The binder covers a patch of the target built from helices and the loops between them. The helices supply D119, I122, K123, T125, K174, S175 and T178. The loops add G126, N127, R128, L130, F133, L183, I185, T186, S188, E210 and T212. The patch is mixed: greasy at I122, F133 and I185, basic at K123, R128 and K174, acidic at D119 and E210, with small polar residues between. The target is an FGGY family carbohydrate kinase from Bacilli, possibly one domain of it; such enzymes transfer phosphate from ATP to sugars.

Structures and binding effects here are all computed, not measured: each call rests on how a structure prediction model scored the interface.

Target sequence: MSAVVLGIDLGTSAVKVSAIDKQGNVVAQASAKYALQQPHPGYSEQDPEDWVTQTTQAIRELLQQSEVTADQIEGLSYSGQMHGLVLLDESATVLRPAILWNDTRTTSQCRELESQFGDDFIKITGNRPLEGFTLPKLLWVKENEPNIWKRARTFLLPKDYLRYRMTGKLAMDKSDATGTVLLDITTSQWSETLCNQLDIPLTLCPPLIESTAYVGHIRVRLKTT

Starting binder, a 63-residue minibinder: MDLLEFVMEEFRRTGADDPESRRIIVEALRELMEFGMGGYAIQQSRRDPELHRFFLEVIRDLR

Structure prediction before any mutation:
Amino acid sequence: MSAVVLGIDLGTSAVKVSAIDKQGNVVAQASAKYALQQPHPGYSEQDPEDWVTQTTQAIRELLQQSEVTADQIEGLSYSGQMHGLVLLDESATVLRPAILWNDTRTTSQCRELESQFGDDFIKITGNRPLEGFTLPKLLWVKENEPNIWKRARTFLLPKDYLRYRMTGKLAMDKSDATGTVLLDITTSQWSETLCNQLDIPLTLCPPLIESTAYVGHIRVRLKTT
Amino acid sequence: MDLLEFVMEEFRRTGADDPESRRIIVEALRELMEFGMGGYAIQQSRRDPELHRFFLEVIRDLR
């Protein structure tokens, strides 16, 4: 009753924030919208800073319009857009607009993966290459935006970038990492085979955490934003 | 994820011990792969060591 967890759902059009009590009841909610940019046919992009701004706004609105207080919040749970790509430089600054899950630009990169790996791709990742997945987007940036690629030091999924900005933790959970199609399903580690053969530095891949670690702390980051 | 829940329940019920049960579960896993949920399903199966072992066998035997 006194303790709640915030559920943060970073959707394609909006972020939804829910305060959830110990019984699983939603006791407060707020949402905030952000723009989708389509600079070319089939492209779908967003500014990751809009995610941070709108999530912060939604949390502030939730606290203002309800009886929930910041002291009651014992943890955060993150969900939302899968498979998108956020690229960070060595200072953890965003290098370009995020490429979203519904972006279709990467058809040729998916064909390259099929041609190069065949059935080995499924055996490593558990999936066929599909435009929605993260790895084809990484390859697209490498091939089409080499100046950005040279500066890239870390990639994250949209929800992982939001977690990083809200909590200071730079990581990706193993369940979501399966959607990158860079995770080896037999080891639950980043695939050295794929990284080596695709000339992707293994250091570009963020630290992996167990999916049960998705309840985080909001103390430092929420207060500074 | 009704399909993943179906696979998990069917394996719990039958253990994939007979050819028909095995075929049903394998076909459902292949369908998950076609929808881009294969890796997720295999990662989620780690909660049940016997199911996880079965999924890894299926992946290794794919053609």

In the starting model, binder helices 2, 3 and 4 face the target. On helix 2, E34 forms a salt bridge with target R128. On helix 3, the backbones of G38 and G39 hydrogen-bond to target N127, while Y40, I42, Q43, Q44 and R46 reach target residues between K174 and S188. On helix 4, L56 lies against target T186, and I59 against target K123 and I185. This design was the first baseline.

## Round 1: M33S + Q43R

Variant M33S + Q43R on the binder: predicted affinity decreased sharply relative to the baseline, which stayed in place. M33, on helix 2, had only light contact with target I122, G126 and N127. Q43, on helix 3, lay against target K174 and T178 and hydrogen-bonded to target S188. The model could not place either new side chain reliably. One plausible reason is that R43 brought a positive charge towards target K174, which is also positive.

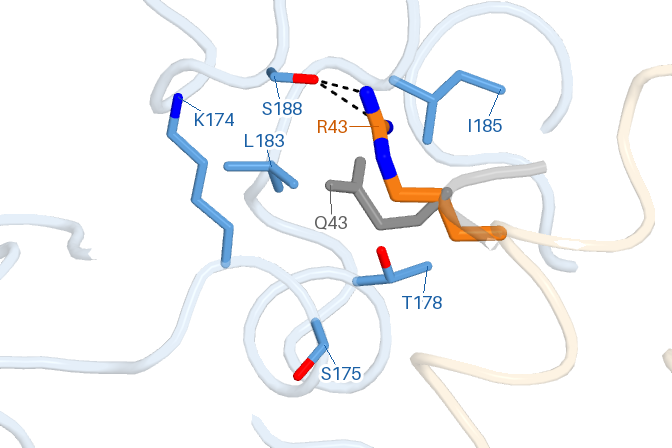
Close-up of Q43R, with the old side chain in gray, the new one in orange and target residues including K174, T178 and S188 in blue. Here and below, any dashes link polar atoms that lie close in one sampled model; a bond that most other predictions lack is treated as absent in the text.

## Round 2: Q44G + R63D

After Q44G + R63D, the binder was predicted to show a loss in affinity relative to the baseline, which was kept. Q44, on helix 3, had hydrogen-bonded to target S175; G44 made no lasting contact, probably because glycine has no side chain to offer. R63, at the C-terminal end, had only brushed target D119, and D63 did no more. The backbone hydrogen bond from binder Y40 to target T178 also went.

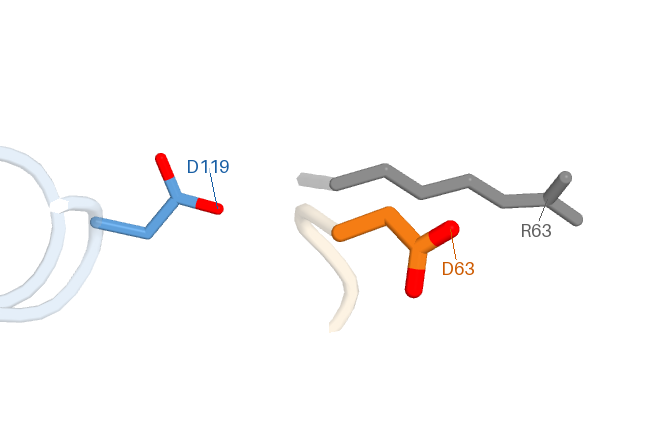
Close-up of R63D beside target D119.

## Round 3: M33P + R63Y

Predicted affinity for the target following M33P + R63Y, with the baseline as reference, decreased by a large margin, so neither edit was carried forward. Several contacts actually grew. P33 lay against target I122, Y63 covered target D119, I122 and K123, and binder M37 gained a backbone hydrogen bond to target N127. Against that, Y40 lost both its contacts, with target S175 and T178, and I59 came away from target K123. Proline fits poorly inside a helix, which may be why the neighboring contacts shifted.

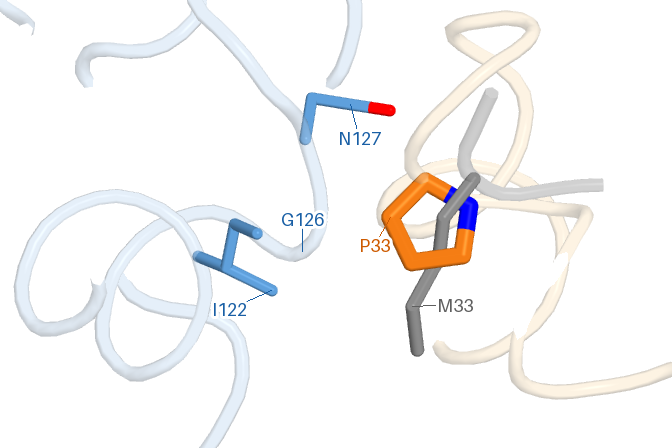
Close-up of M33P near target I122, G126 and N127.

## Round 4: G38H + R60W

G38H + R60W was evaluated for its effect on binding to the target, and the computed call was strongly unfavorable. The baseline was unchanged. G38 sits on helix 3, where its backbone hydrogen-bonds to target N127; R60, on helix 4, had slight contact with target K123. Neither replacement settled into a dependable position. Histidine may simply be too bulky where the glycine backbone lies so close to the target.

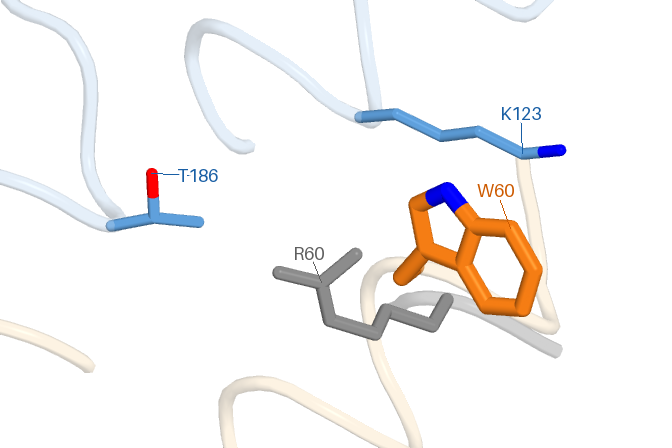
Close-up of R60W laid onto the earlier design's pose, near target K123 and T186.

## Round 5: R46E + L56R

Taken alone, the R46E + L56R variant was predicted to bind the target far less tightly than the baseline, which remained the reference. R46, on helix 3, had hydrogen-bonded to target S188, and L56, on helix 4, had rested on target T186. Both new side chains were left without a trustworthy placement. L56R swapped a greasy side chain for a charged one, a likely poor fit for a packing position.

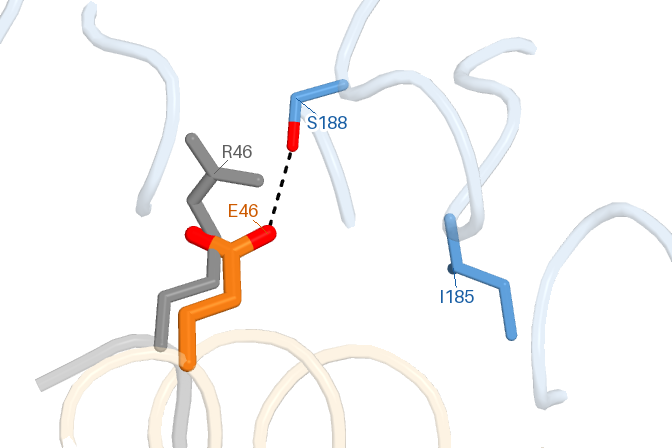
Close-up of R46E near target I185 and S188.

## Round 6: L56S + I59T

Variant L56S + I59T on the binder: predicted affinity decreased greatly relative to the baseline, and the edits were dropped. Both residues are on helix 4, with L56 against target T186 and I59 against target K123 and I185. The model gave no dependable position for S56 or T59. Both edits replaced greasy side chains with smaller or more polar ones, which probably left less to bury.

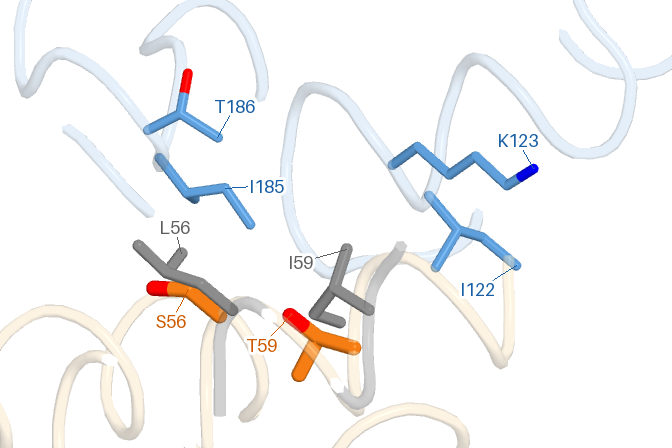
Close-up of I59T and L56S laid onto the earlier design's pose, near target I122, K123, I185 and T186.

## Round 7: E34Y + G36L

After E34Y + G36L, the binder was predicted to show a large loss in affinity relative to the baseline, which stood. E34, on helix 2, had paired its negative charge with target R128. G36, in the loop that follows, lightly touched target N127, L130 and F133. Neither new residue was placed with any certainty. Tyrosine is uncharged, so E34Y would be expected to give up the salt bridge.

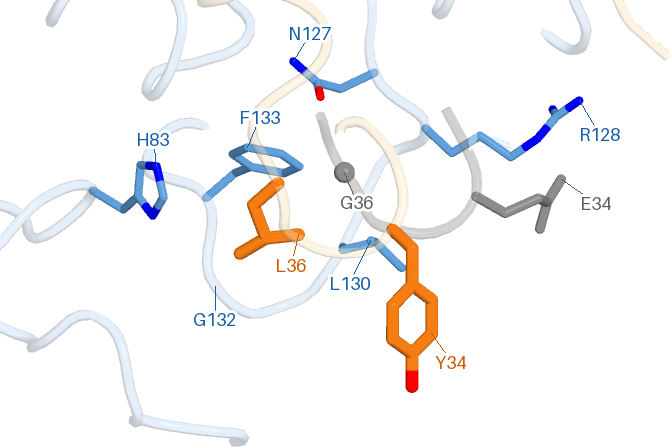
Close-up of G36L and E34Y near target N127, R128, L130 and F133.

## Round 8: Y40Q + I42F

Predicted affinity for the target following Y40Q + I42F, with the baseline as reference, decreased markedly, and the baseline held. On helix 3, Y40 had covered target S175 and hydrogen-bonded through its backbone to target T178, while I42 had packed against target I185. The new side chains could not be positioned reliably. Y40Q removed an aromatic ring, which may have cost packing surface.

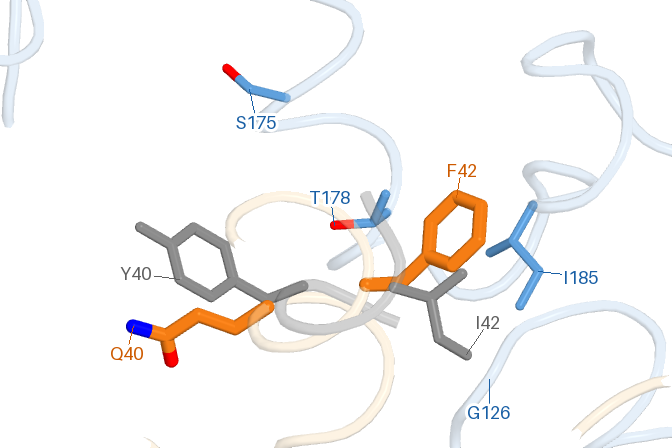
Close-up of I42F and Y40Q near target S175, T178 and I185.

## Round 9: G39Y + R46H

G39Y + R46H was evaluated for its effect on binding to the target, and the predicted call was strongly unfavorable; neither edit was kept. The G39 backbone had hydrogen-bonded to target G126 and N127, and R46 to target S188. The model was unsure where Y39 and H46 belonged. The large ring of Y39 probably had little room where glycine had allowed a close backbone approach.

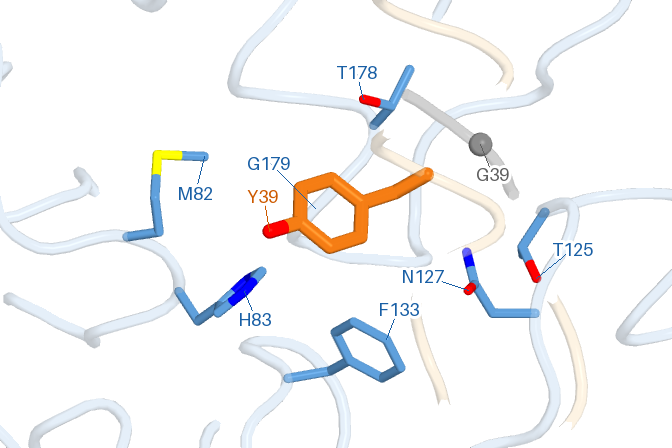
Close-up of G39Y near target T125, N127, F133 and T178.

## Round 10: Q43E + F55L

Taken alone, the Q43E + F55L variant was predicted to bind the target more tightly than the baseline, and it became the new baseline. E43 kept its packing on target K174 and T178 and its hydrogen bond to target S188. Its negative charge plausibly suits target K174, although target E210, also negative, is close. Binder R46 gained a salt bridge with E210, and L56 gained packing on target I185. F55, on helix 4, made no lasting target contact before or after its edit.

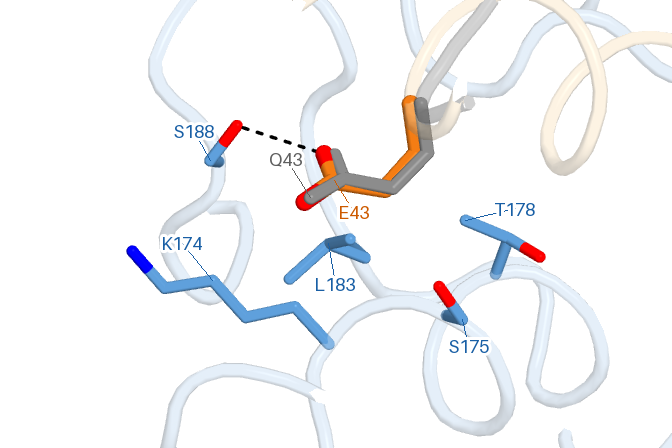
Close-up of Q43E near target K174, T178 and S188.

## Round 11: G38R + H52E

Variant G38R + H52E on the binder: predicted affinity decreased sharply relative to the baseline, which was retained. G38 still offered its backbone to target N127, and H52, on helix 4, grazed target I185. Neither R38 nor E52 had a credible placement. As with histidine earlier, a long side chain at 38 may crowd a close backbone contact.

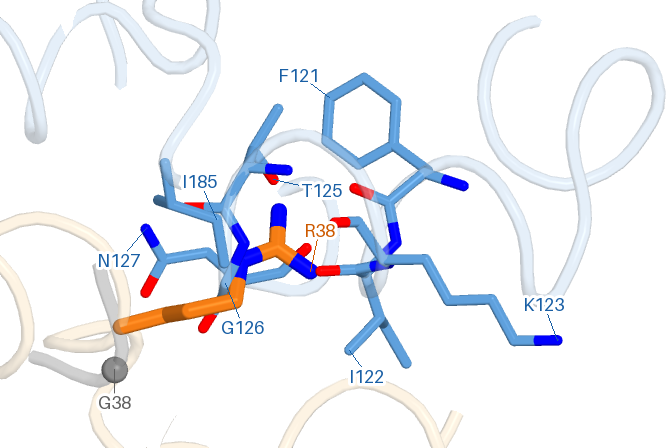
Close-up of G38R laid onto the earlier design's pose, near target K123, G126 and N127.

## Round 12: M8K + L62Y

After M8K + L62Y, the binder was predicted to show a gain in affinity over the baseline, and both edits were carried forward. L62, near the C-terminus, had only skimmed target K123; Y62 packed against target I122. The larger aromatic side chain probably covers more of that greasy spot. Residue 8, on helix 1, had no lasting target contact as either methionine or lysine, so the contacts do not show what M8K contributed.

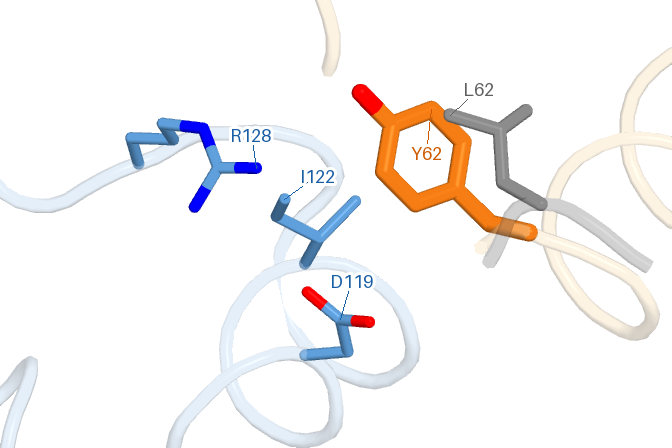
Close-up of L62Y near target D119, I122 and R128.

## Round 13: G39I + Y40N

Predicted affinity for the target following G39I + Y40N, with the baseline as reference, decreased by a large margin, and the baseline stayed. I39 packed on target F133, T178 and G179 and kept the backbone hydrogen bond to target N127, but lost the one with G126. N40 held nothing steadily, and E43 lost its contacts with target K174 and S188. New contacts with target R128, from M33 and E34, did not make up for this. The bulk of isoleucine may have shifted helix 3.

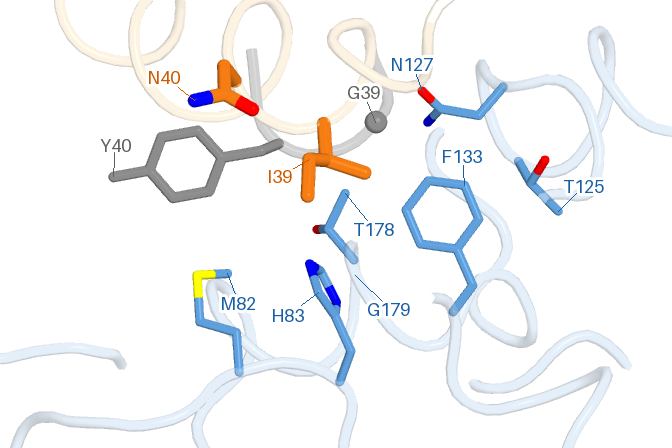
Close-up of G39I and Y40N near target N127, F133, T178 and G179.

## Round 14: G39A + I59L

G39A + I59L was evaluated for its effect on binding to the target, and the modelled call was strongly unfavorable; the baseline did not change. A39 kept the backbone hydrogen bonds to target G126 and N127. L59 still touched target I122 and K123 but no longer I185. Elsewhere, Y40 lost its contacts with target S175 and T178, and E43 came off target K174. These losses fit the direction of the result, but do not clearly account for its size.

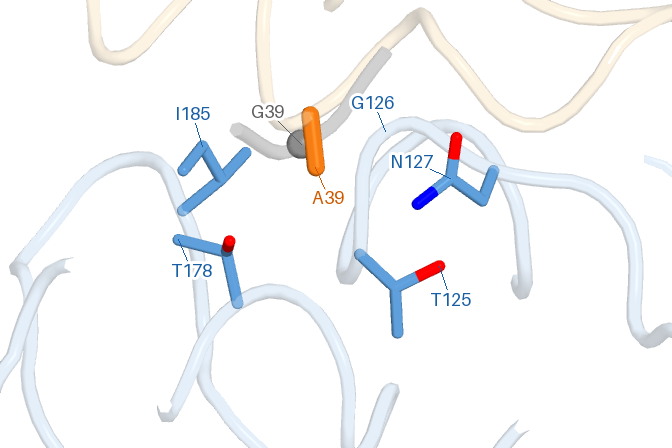
Close-up of G39A near target G126, N127 and T178.

## Round 15: E43W + Q44E

Taken alone, the E43W + Q44E variant was predicted to bind the target less tightly than the baseline, which was kept. W43 spread over target K174, S175 and T178 but lost the hydrogen bond to S188, and E44 lost the one Q44 had made to S175. Y40 also lost its backbone hydrogen bond to target T178, and L56 its packing on I185. Tryptophan adds surface but no negative charge to set against K174, which may be part of the cost.

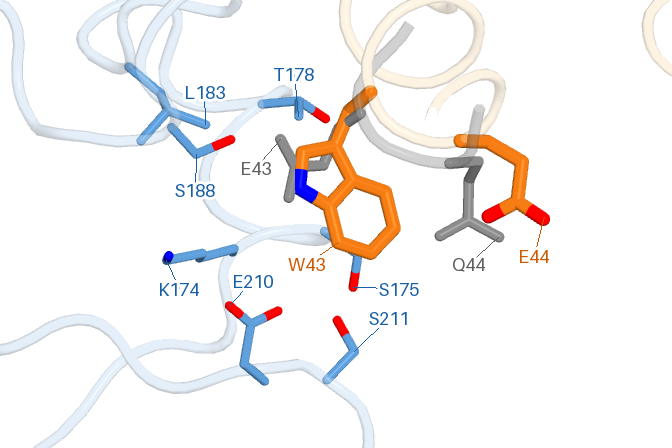
Close-up of E43W and Q44E near target K174, S175, T178 and S188.

## Round 16: R46E + Y62L

Variant R46E + Y62L on the binder: predicted affinity decreased relative to the baseline, and neither edit was adopted. R46 had formed a salt bridge with target E210, despite having the like-charged K174 nearby. E46 hydrogen-bonded to target S188 instead, and probably gave up the attraction to E210 because both are negative. L62 lost the packing that Y62 had made on target I122. The hydrogen bonds from E43 to target S188 and from Q44 to S175 went too.

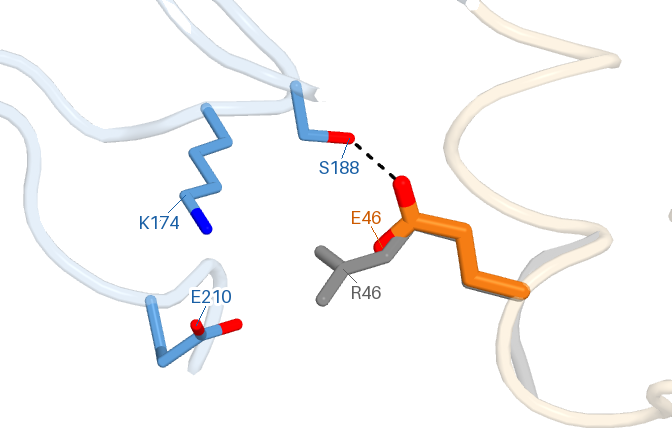
Close-up of R46E near target K174, S188 and E210.

## Round 17: D17L + M33Y

After D17L + M33Y, the binder was predicted to show a gain in affinity over the baseline, and both edits were kept. Y33 still packed on target I122, and its backbone now hydrogen-bonded with that of target R128. E34 regained its salt bridge with R128, and M37 gained a backbone hydrogen bond to target N127, while Y40 lost its packing on S175. The broad aromatic ring of Y33 may suit I122. Residue 17, in a loop, made no lasting target contact before or after.

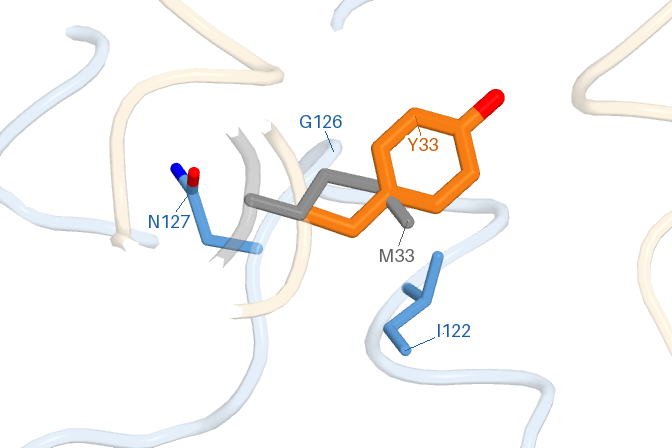
Close-up of M33Y near target I122, G126 and N127.

## The final design and what this target wants

The last baseline is the overall best, with a large predicted gain over the starting design. It carries M8K, D17L, M33Y, Q43E, F55L and L62Y.

Final binder sequence: MDLLEFVKEEFRRTGALDPESRRIIVEALRELYEFGMGGYAIEQSRRDPELHRFLLEVIRDYR

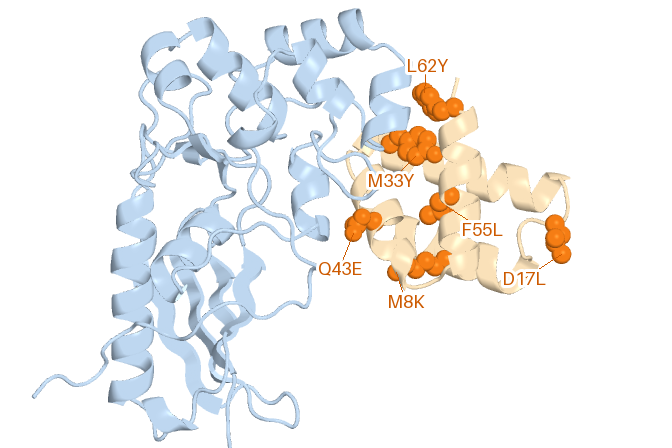
The whole final complex, with the target in pale blue, the binder in pale orange and the side chains that differ from the start as orange spheres.

Every round changed two residues, so these lessons are what the predictions favor, not proof about single positions.

Glycine is favored at binder positions 38 and 39, whose backbones meet target G126 and N127. Every larger residue tried there came with a large predicted loss, even alanine, which kept the hydrogen bonds but arrived together with I59L.

Around target K174 and E210, the predictions favor glutamate at 43 and arginine at 46. Arginine and tryptophan at 43, and glutamate and histidine at 46, all appeared in weaker designs. Glutamine at 44 is worth keeping for its hydrogen bond to target S175, since both replacements lost it. Glutamate at 34 suits the positive charge of target R128.

For the greasy spots, tyrosine at 33 and 62 is favored against target I122, while serine and proline at 33 fared badly in their pairs. Leucine at 56 and isoleucine at 59 look best left alone: polar swaps at either, and even leucine at 59, came with large predicted losses. Y40 and I42 also look best unchanged, though I42 was tested only once, alongside Y40Q.

Extra contact alone is a poor guide. P33, Y63, I39 and W43 all gained packing in designs predicted to be weaker, often as hydrogen bonds or neighboring contacts were lost.